Mutating an antibody Fv against a Bacteroidales thioredoxin

A cysteine, the first of the familiar CGPC redox motif, lay in the site this antibody addressed on a Bacteroidales thioredoxin.

Target sequence: MAKVITDSSFTSELNENKVMVVEIGAPGCGPCKALSKTLEEIEPSFAEKVAFFNGDMGSGDVDDLCMEYRVMSAPTLLFFKDGELSEKMTGAVKKEQIEQKLNSLIG

Starting Fv: VH: EVQLVESGGGLVKPGGSLKLSCAASGFTFSDYRMSWVRQTPEKRLEWVAMITKYRGRQYYPDSVKGRFTISRDNAKNTLYLQMSSLRSEDTAMYYCARGKNPRGTDYWGQGTLVTVSA VL: DIQMTQSPASQSASLGESVTITCLASQTVFKALAWYQQKPGKSPQLLIYAADNLGDGVPSRFSGSGSGTKFSFKISSLQAEDFVSYYCQQSLIFPSTFGGGTKLEIK

In silico complex, binder last:
């Protein structure tokens, strides 16, 4: 479902997607797995207007992204609209909170 | 047969400058985050600089920020560390290190010794 | 910064015994933890990555465990070449930090 994002793909994806969500996880992160499952439940309702991505803050493939947006913990959700960061949510994020934010961005 | 070979270490007076080089071979250098890690005479390991693989963003701990500059030349497969305003506490063995998760720092050079002494 | 507290600083043991070394992180690093061996006059060498995975070519007598803030590294059936120094490192967030090291000495 969610595509993998990397530093090399970030700029092009940001330009190609009016609204996009990036989940940053970490190795062995139980809360990250729970959030990923929540995002999988949400994605079908938003897939035509919102692109969903994931990355791993320990991978070395998202170092630039994490430095730029000050991702200091996992899980972290980054919400983008029109190439700009709109919201950063950290930790245990409820499904309703994510849906409300996404609706505000596409509406 | 990944190889990392450091050079440029030596004896320098406090306040002096030194530029370290690390020649990389056996892998696609541009695909990796690279770091400098030093080992003090007390055998403590301290990470002192990192450069990202895609945009070349640089990151330093406060102990060396403003004095050390990491850079990379991907065409020459070479990592650099420019050190200035050197202090006695900068005396250490300096290692070039390749970073790749989930493997952490999977290859280290043999190191080059920097001694800062009056 | 995440502090890594490694214990013991030194340990004596005999050939064929088992030893365990511990690292405590000041905050969760999930499973983003590595263990290194350093022989005298040599650079560190990776033994364990992501808390519990053996590096390539590493003998099975080495093992790691743990998640979150407490991690253990074990050597079973000590060989003569194992009486050297060991370090842990967290690699979750910058700056990446090392434990203080453990020197293993033969009795």
């Amino acid at each position: 479902m969610a595509k993998v994002i990397t530093d090399s793909s970030f700029t092009s994806e940001l330009n190609e997607n009016k609204v996009m969500v990036v989940e940053i996880g970490a190795p062995g992160c139980g809360p990250c797995k729970a959030l990923s499952k929540t995002l999988e439940e949400i994605e079908p309702s938003f897939a035509e207007k919102v692109a969903f991505f994931n990355g791993d803050m320990g991978s070395g493939d998202v170092d630039d992204l994490c430095m730029e947006y000050r991702v200091m913990s996992a899980p972290t959700l980054l919400f983008f609209k029109d190439g700009e960061l709109s919201e950063k949510m950290t930790g245990a994020v409820k499904k309703e909170q994510i849906e409300q934010k996404l609706n505000s961005l596409i509406g | 047969e990944v190889q990392l070979v450091e050079s440029g270490g030596g004896l320098v007076k406090p306040g002096g400058s030194l530029k370290l080089s690390c020649a990389a071979s056996g892998f696609t250098f541009s695909d990796y985050r690279m770091s400098w890690v030093r080992q003090t005479p007390e055998k403590r390991l301290e990470w002192v600089a990192m450069i990202t693989k895609y945009r070349g963003r640089q990151y330093y701990p406060d102990s060396v920020k403003g004095r050390f500059t990491i850079s990379r030349d991907n065409a020459k497969n070479t990592l650099y560390l420019q050190m200035s305003s050197l202090r006695s506490e900068d005396t250490a063995m300096y290692y070039c290190a390749r970073g790749k998760n989930p493997r952490g720092t999977d290859y280290w050079g043999q190191g080059t010794l920097v001694t800062v002494s009056a | 910064d995440i502090q890594m507290t490694q214990s013991p600083a030194s340990q004596s043991a005999s050939l064929g015994e088992s030893v365990t070394i511990t690292c405590l992180a000041s905050q969760t690093v999930f499973k983003a933890l590595a263990w290194y061996q350093q022989k005298p006059g040599k650079s560190p060498q990776l033994l364990i990555y992501a808390a519990d995975n053996l590096g390539d070519g590493v003998p099975s007598r080495f093992s790691g465990s743990g998640s979150g803030t407490k991690f253990s590294f074990k050597i079973s059936s000590l060989q003569a070449e194992d009486f050297v120094s060991y370090y842990c490192q967290q690699s979750l967030i910058f700056p990446s930090t090392f434990g203080g090291g453990t020197k293993l000495e033969i009795k």

All structures were computed, and each mutation's effect was inferred from the predicted interface rather than measured. HC and LC mark heavy- and light-chain residues, numbered sequentially along each chain; unprefixed residues are the target's.

At the start, CDR-H1 and CDR-H2 faced an acidic stretch comprising D61, D63, D64 and E68. The light chain covered a less polar surface: the loop from A26 to C29, plus M57, M72 and A74. Each trial mutated the incumbent, the best design so far.

1. With HC R33K, HC T52I, HC R55K and LC L92D, predicted affinity fell sharply. HC R33 had formed a salt bridge with D63, HC T52 and HC R55 had hydrogen-bonded to D64, and LC L92 had rested against M57. The variant could not be placed reliably, but losing the threonine hydroxyl and putting a carboxylate beside methionine were plausible costs.

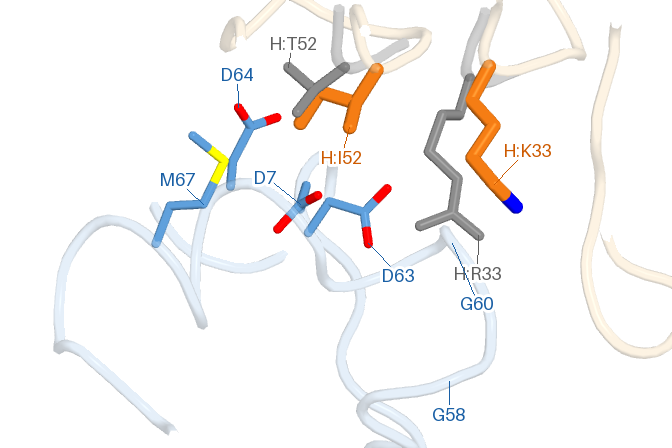
HC T52I and HC R33K overlaid on the earlier pose near D63 and D64, with old side chains gray, new ones orange and target residues blue. Throughout, dashed lines are the polar contacts of just the one model drawn; the discussion ignores those that don't recur across predictions.

2. According to the prediction, the variant with HC R33E, HC K53H, HC G56D and LC A32D bound far worse than the incumbent. No trustworthy pose emerged. The mutations removed the basic partners of D63 and D61 and added acids facing an acidic surface, so repulsion was a reasonable suspicion.

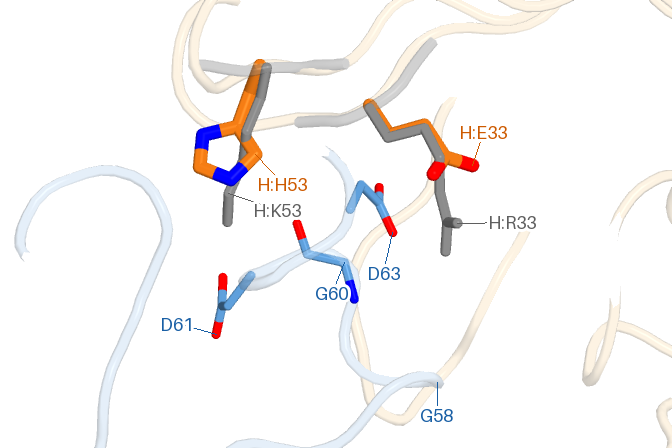
HC R33E and HC K53H overlaid on the earlier pose near D61 and D63.

3. Making HC T52L, HC G56H, HC R57K and HC Q58Y lowered modelled binding. HC L52 still touched D64 but could not hydrogen-bond to it, and HC K57 lacked arginine's salt bridges to D64 and E68. Neither new ring held a steady contact. The pose shifted and HC K53 paired with D7, apparently without making up the loss.

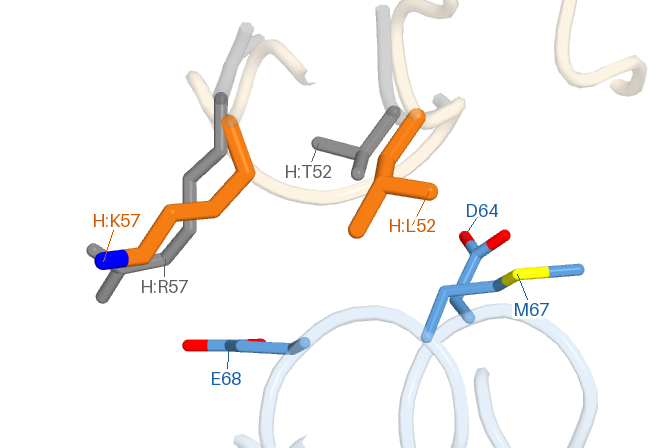
HC T52L and HC R57K near D64, M67 and E68, with the old binder overlaid on the new pose.

4. The combination of HC R33I, HC Y54N, LC F30N and LC K31N was likely a large setback. It removed the charge facing D63, the ring against D7 and S8, and the ring covering A26, C29 and A74. LC K31 had lain along P27 and G28. With no dependable pose, the damage could not be apportioned.

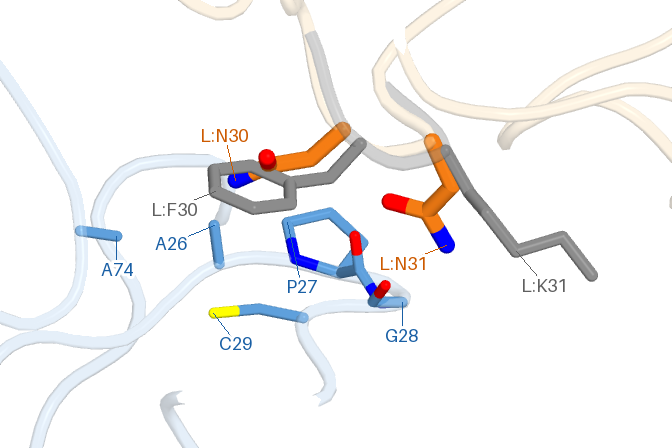
LC F30N and LC K31N overlaid on the earlier pose near A26, P27 and C29.

5. With HC N101K, LC K31L, LC A32L and LC L92F, the predicted grip was tighter, and this variant became the incumbent. LC F92 reached beyond M57 to A26, S73 and A74. LC L32 settled against P27 and G58, where alanine had only grazed P27, and LC L31 kept the backbone hydrogen bond to P27. HC K101 traded a hydrogen bond to G58 for a salt bridge with D61, while the unchanged HC R103 engaged M57 and G58. Fuller nonpolar packing probably helped, though no mutation was tested alone.

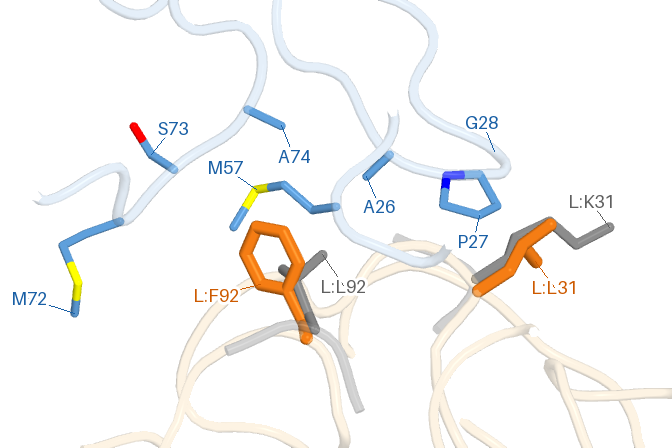
LC L92F and LC K31L near P27, M57, S73 and A74.

6. HC T52Y, HC Y59W, LC F30L and LC F92Y were predicted to leave the Fv far less able to bind. The pose was uncertain, so I could only infer that tyrosine was too bulky for the place of HC T52 against D63 and D64, or that leucine covered the cysteine loop less well than LC F30.

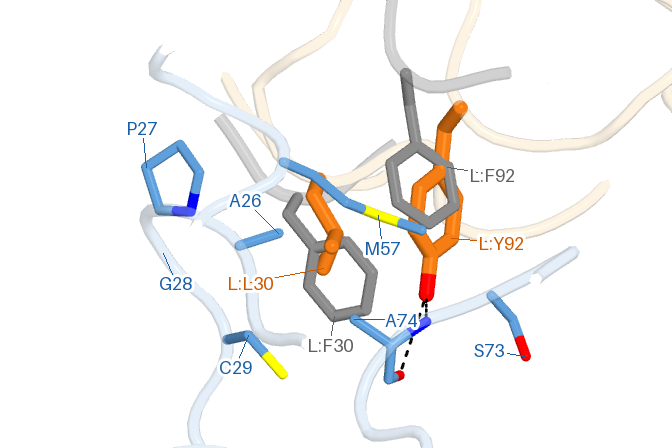
LC F92Y and LC F30L near A26, C29, M57 and A74.

7. With HC T52N, HC Y54H, HC Y59T and LC L31P, expected affinity dropped steeply. HC N52 kept a hydrogen bond to D64 but lost the packing, HC H54 left D7 and S8, and HC T59 hardly reached M67. Proline, which has no amide hydrogen and constrains the backbone, lost the main-chain bond to P27. Both chains thus gave up contacts.

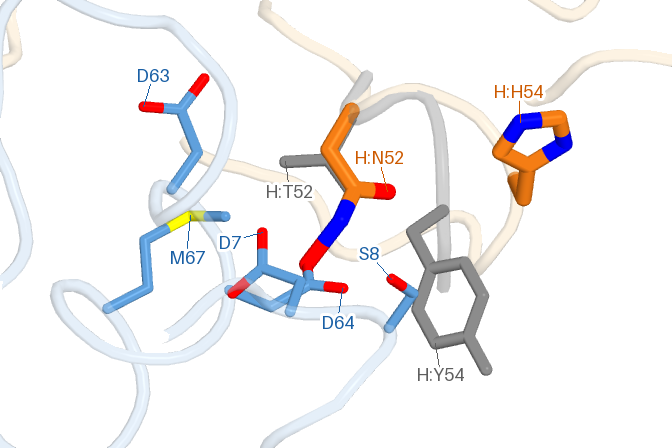
HC T52N and HC Y54H near D7, S8, D63 and D64.

8. The prediction had the variant with LC F30R and LC F92P binding far worse than the incumbent. Those phenylalanines had together covered the cysteine loop, M57, S73 and A74. No reliable pose showed what their replacements did, but a flexible cation and a small, rigid proline seemed poor substitutes on a largely nonpolar surface.

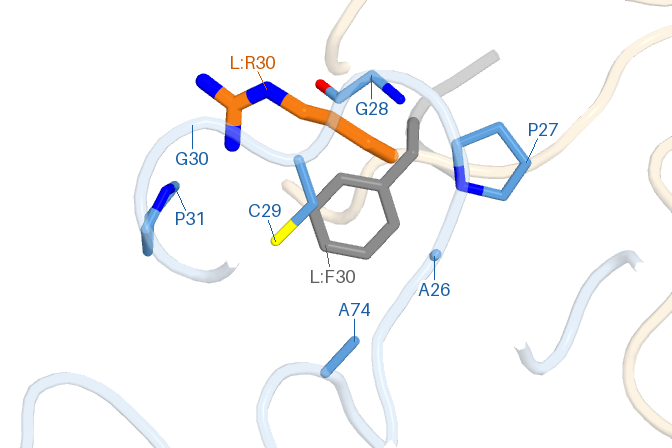
LC F30R overlaid on the earlier pose near A26, C29 and A74.

9. Introducing HC Y54F, HC P102L, LC F30I and LC F92Y sent computed binding far down. HC F54 kept its contacts, HC L102 added some at P27 and G58, and LC Y92 hydrogen-bonded to the A74 backbone. However, LC I30 retained only A26, LC Y92 no longer packed against A26 or A74, and backbone bonds from LC L31 to P27 and HC R103 to G58 disappeared. These losses apparently outweighed the gains.

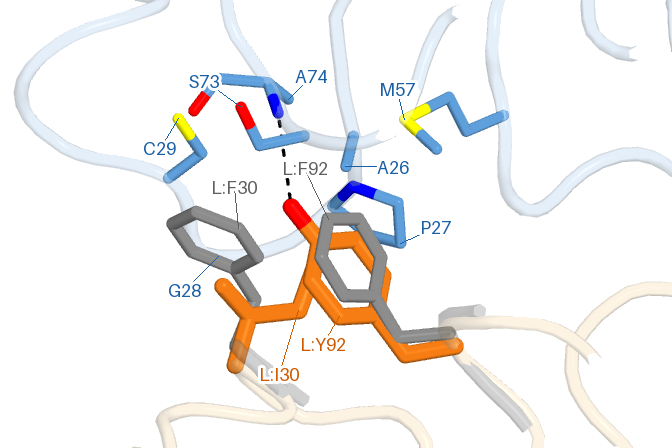
LC F92Y and LC F30I near A26, C29, M57 and A74.

10. HC R55L with HC K101S was likely a wash, and the incumbent stayed. Leucine gave up hydrogen bonds to T11 and D64, and serine gave up the salt bridge with D61. These contacts seemed to contribute little on balance, as often happens when water can satisfy the same polar groups.

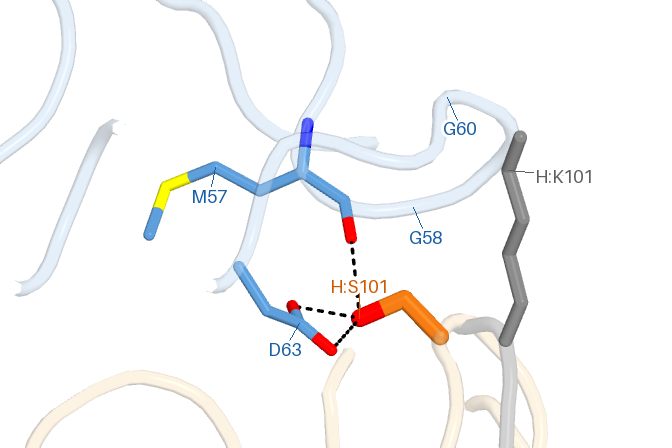
HC K101S near G58 and G60, with the old binder overlaid on the new pose.

11. The modelled grip of the variant with HC Y59N and HC P102K was tighter than before, and both mutations were carried forward. HC N59 still lay against M67. HC K102 made a backbone hydrogen bond to G58, which proline had only leaned on, while HC R103 released G58. Restoring an amide hydrogen may have mattered more than adding charge, though this exchange of contacts did not clearly explain the gain.

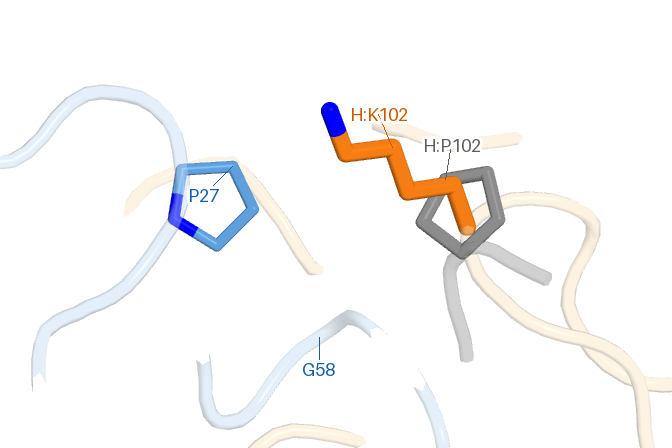
HC P102K near P27 and G58.

12. HC Y54G, HC K101S, HC K102Y and LC F30Y were expected to leave the Fv less able to bind. HC S101 touched G58, HC Y102 preserved the backbone bond there, and LC Y30 kept its packing while adding a hydrogen bond to A74. The evident loss was the HC Y54 ring against D7 and S8, making glycine the likeliest culprit.

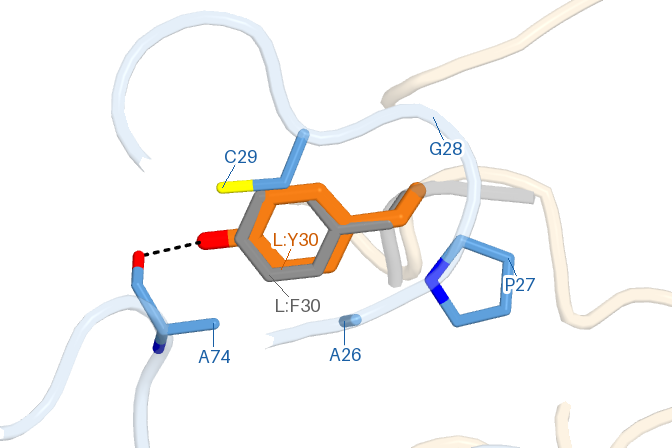
LC F30Y near A26, C29 and A74.

13. With HC R33Y, HC M50Q, HC K101T and LC F92Y, predicted affinity decreased greatly. HC Y33 touched D63 but could not pair with its charge. HC R57 also lost its salt bridge to D64, and HC K102 its bond to G58. Contacts at HC Q50 and HC T101 changed little, and LC Y92 again bonded to A74. The weakened pairing with the acidic helix offered the simplest explanation.

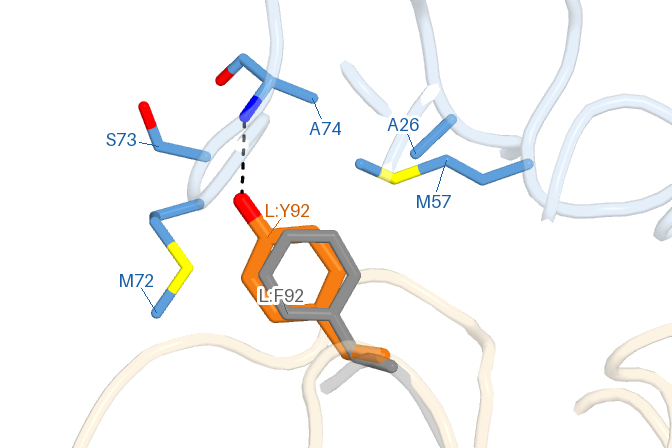
LC F92Y near M57, S73 and A74.

14. According to the prediction, the variant with HC R57L and LC L31I bound about as well as the incumbent, which was retained. HC L57 lost the salt bridges but stayed against D64 and M67, and HC R55 switched from T11 to E68, perhaps compensating. LC I31 lost the backbone bond to P27 and the G28 contact without evident cost.

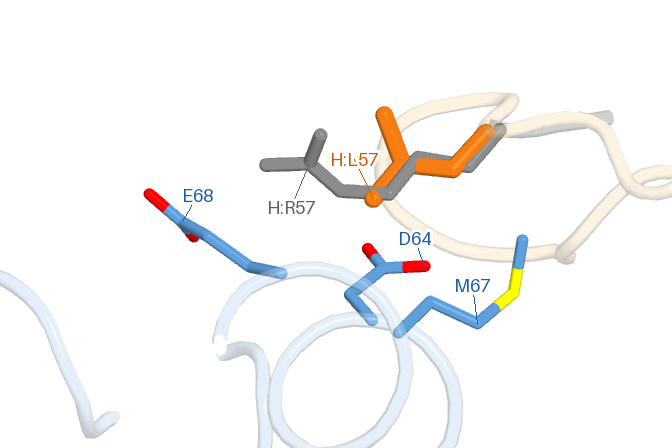
HC R57L near D64, M67 and E68.

15. Making HC R55Y and LC L31I left computed binding roughly where it was, and neither was kept. HC Y55 reproduced arginine's contacts with T11 and D64, again suggesting that this position needed no positive charge. LC I31, as before, touched only P27.

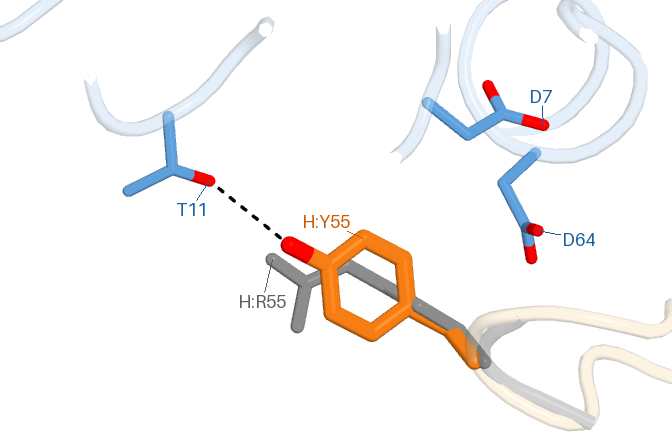
HC R55Y near D7, T11 and D64.

16. The set of HC R57L, HC K100S, LC F30W and LC N53E was a predicted improvement and became the incumbent. LC W30 kept A26 and C29 and exchanged A74 for P31, whose ring is a natural partner for an indole. HC L57 stayed against D64 and M67, and HC R55 again took over E68. Since HC R57L had been part of a neutral pair, tryptophan was the more appealing explanation. Still, HC S100 and LC E53, with no steady target contact, could have acted indirectly.

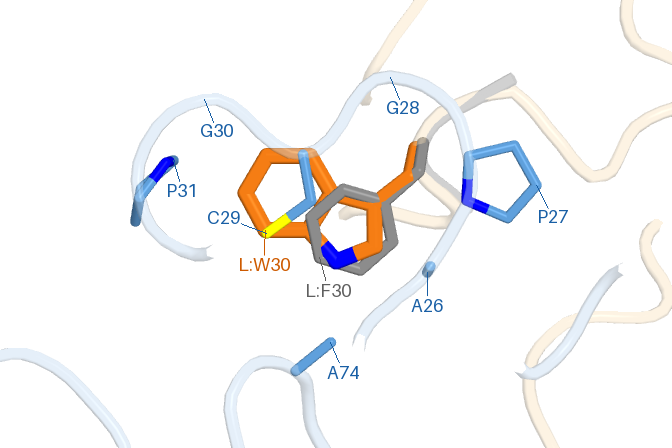
LC F30W near A26, C29, P31 and A74.

17. With HC R103Y and LC W30R, the predicted grip was much looser. HC R103 had held M57 and formed a salt bridge with D63; tyrosine turned instead to P27, D56, G58 and S59, and HC K102 lost its bond to G58. LC R30 hydrogen-bonded to the A74 backbone but let go of P31. Either mutation could have been responsible.

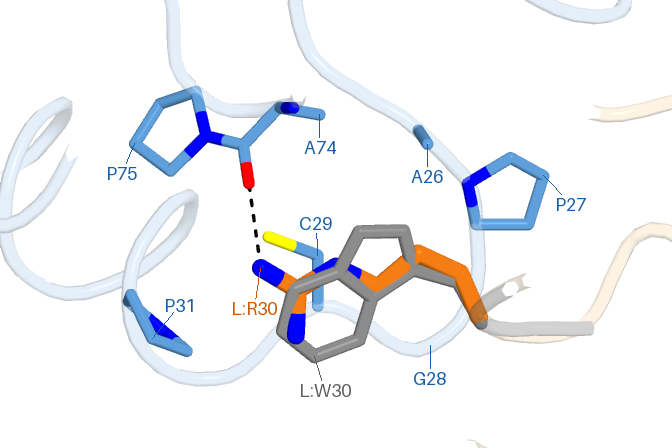
LC W30R near C29, P31 and A74.

The best design was that of trial 16, predicted to bind far better than the start and with a confidently modelled interface. It carried HC R57L, HC Y59N, HC K100S, HC N101K and HC P102K, together with LC F30W, LC K31L, LC A32L, LC N53E and LC L92F.

Final Fv: VH: EVQLVESGGGLVKPGGSLKLSCAASGFTFSDYRMSWVRQTPEKRLEWVAMITKYRGLQNYPDSVKGRFTISRDNAKNTLYLQMSSLRSEDTAMYYCARGSKKRGTDYWGQGTLVTVSA VL: DIQMTQSPASQSASLGESVTITCLASQTVWLLLAWYQQKPGKSPQLLIYAADELGDGVPSRFSGSGSGTKFSFKISSLQAEDFVSYYCQQSFIFPSTFGGGTKLEIK

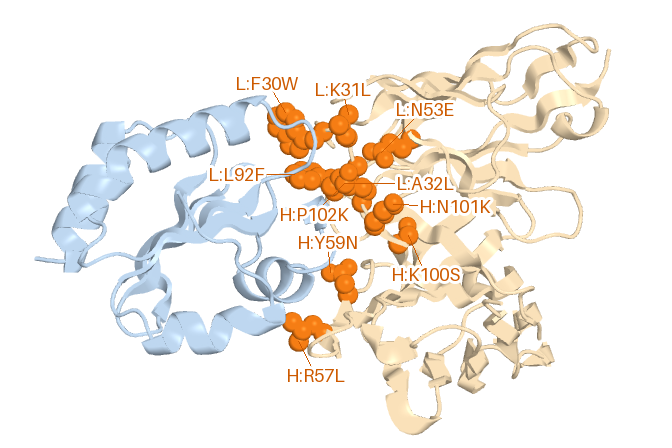
The final complex, with the target pale blue, the binder pale orange and side chains differing from the start as orange spheres.

Because mutations always came in groups, the preferences at single positions remained inferences. On the acidic side, the predictions favored arginines at HC 33 and HC 103 facing D63, lysine at HC 53 facing D61, and a compact threonine at HC 52 that both packed against and hydrogen-bonded to D64. They also favored a ring at HC 54 against D7 and S8, and a backbone at HC 102 free to bond with G58. HC 55 and HC 101 were more permissive, and leucine sufficed at HC 57.

Over the cysteine loop and M57, the predictions favored broad nonpolar side chains: tryptophan or phenylalanine at LC 30, leucines at LC 31 and LC 32, and phenylalanine at LC 92. They disfavored variants that replaced HC R33 or HC T52, added acids at the interface, put a nonaromatic residue at LC 30, or introduced proline at LC 31 or LC 92. Every variant with tyrosine at LC 92 also fared far worse, so an extra hydrogen bond on this surface was no guarantee of better predicted binding.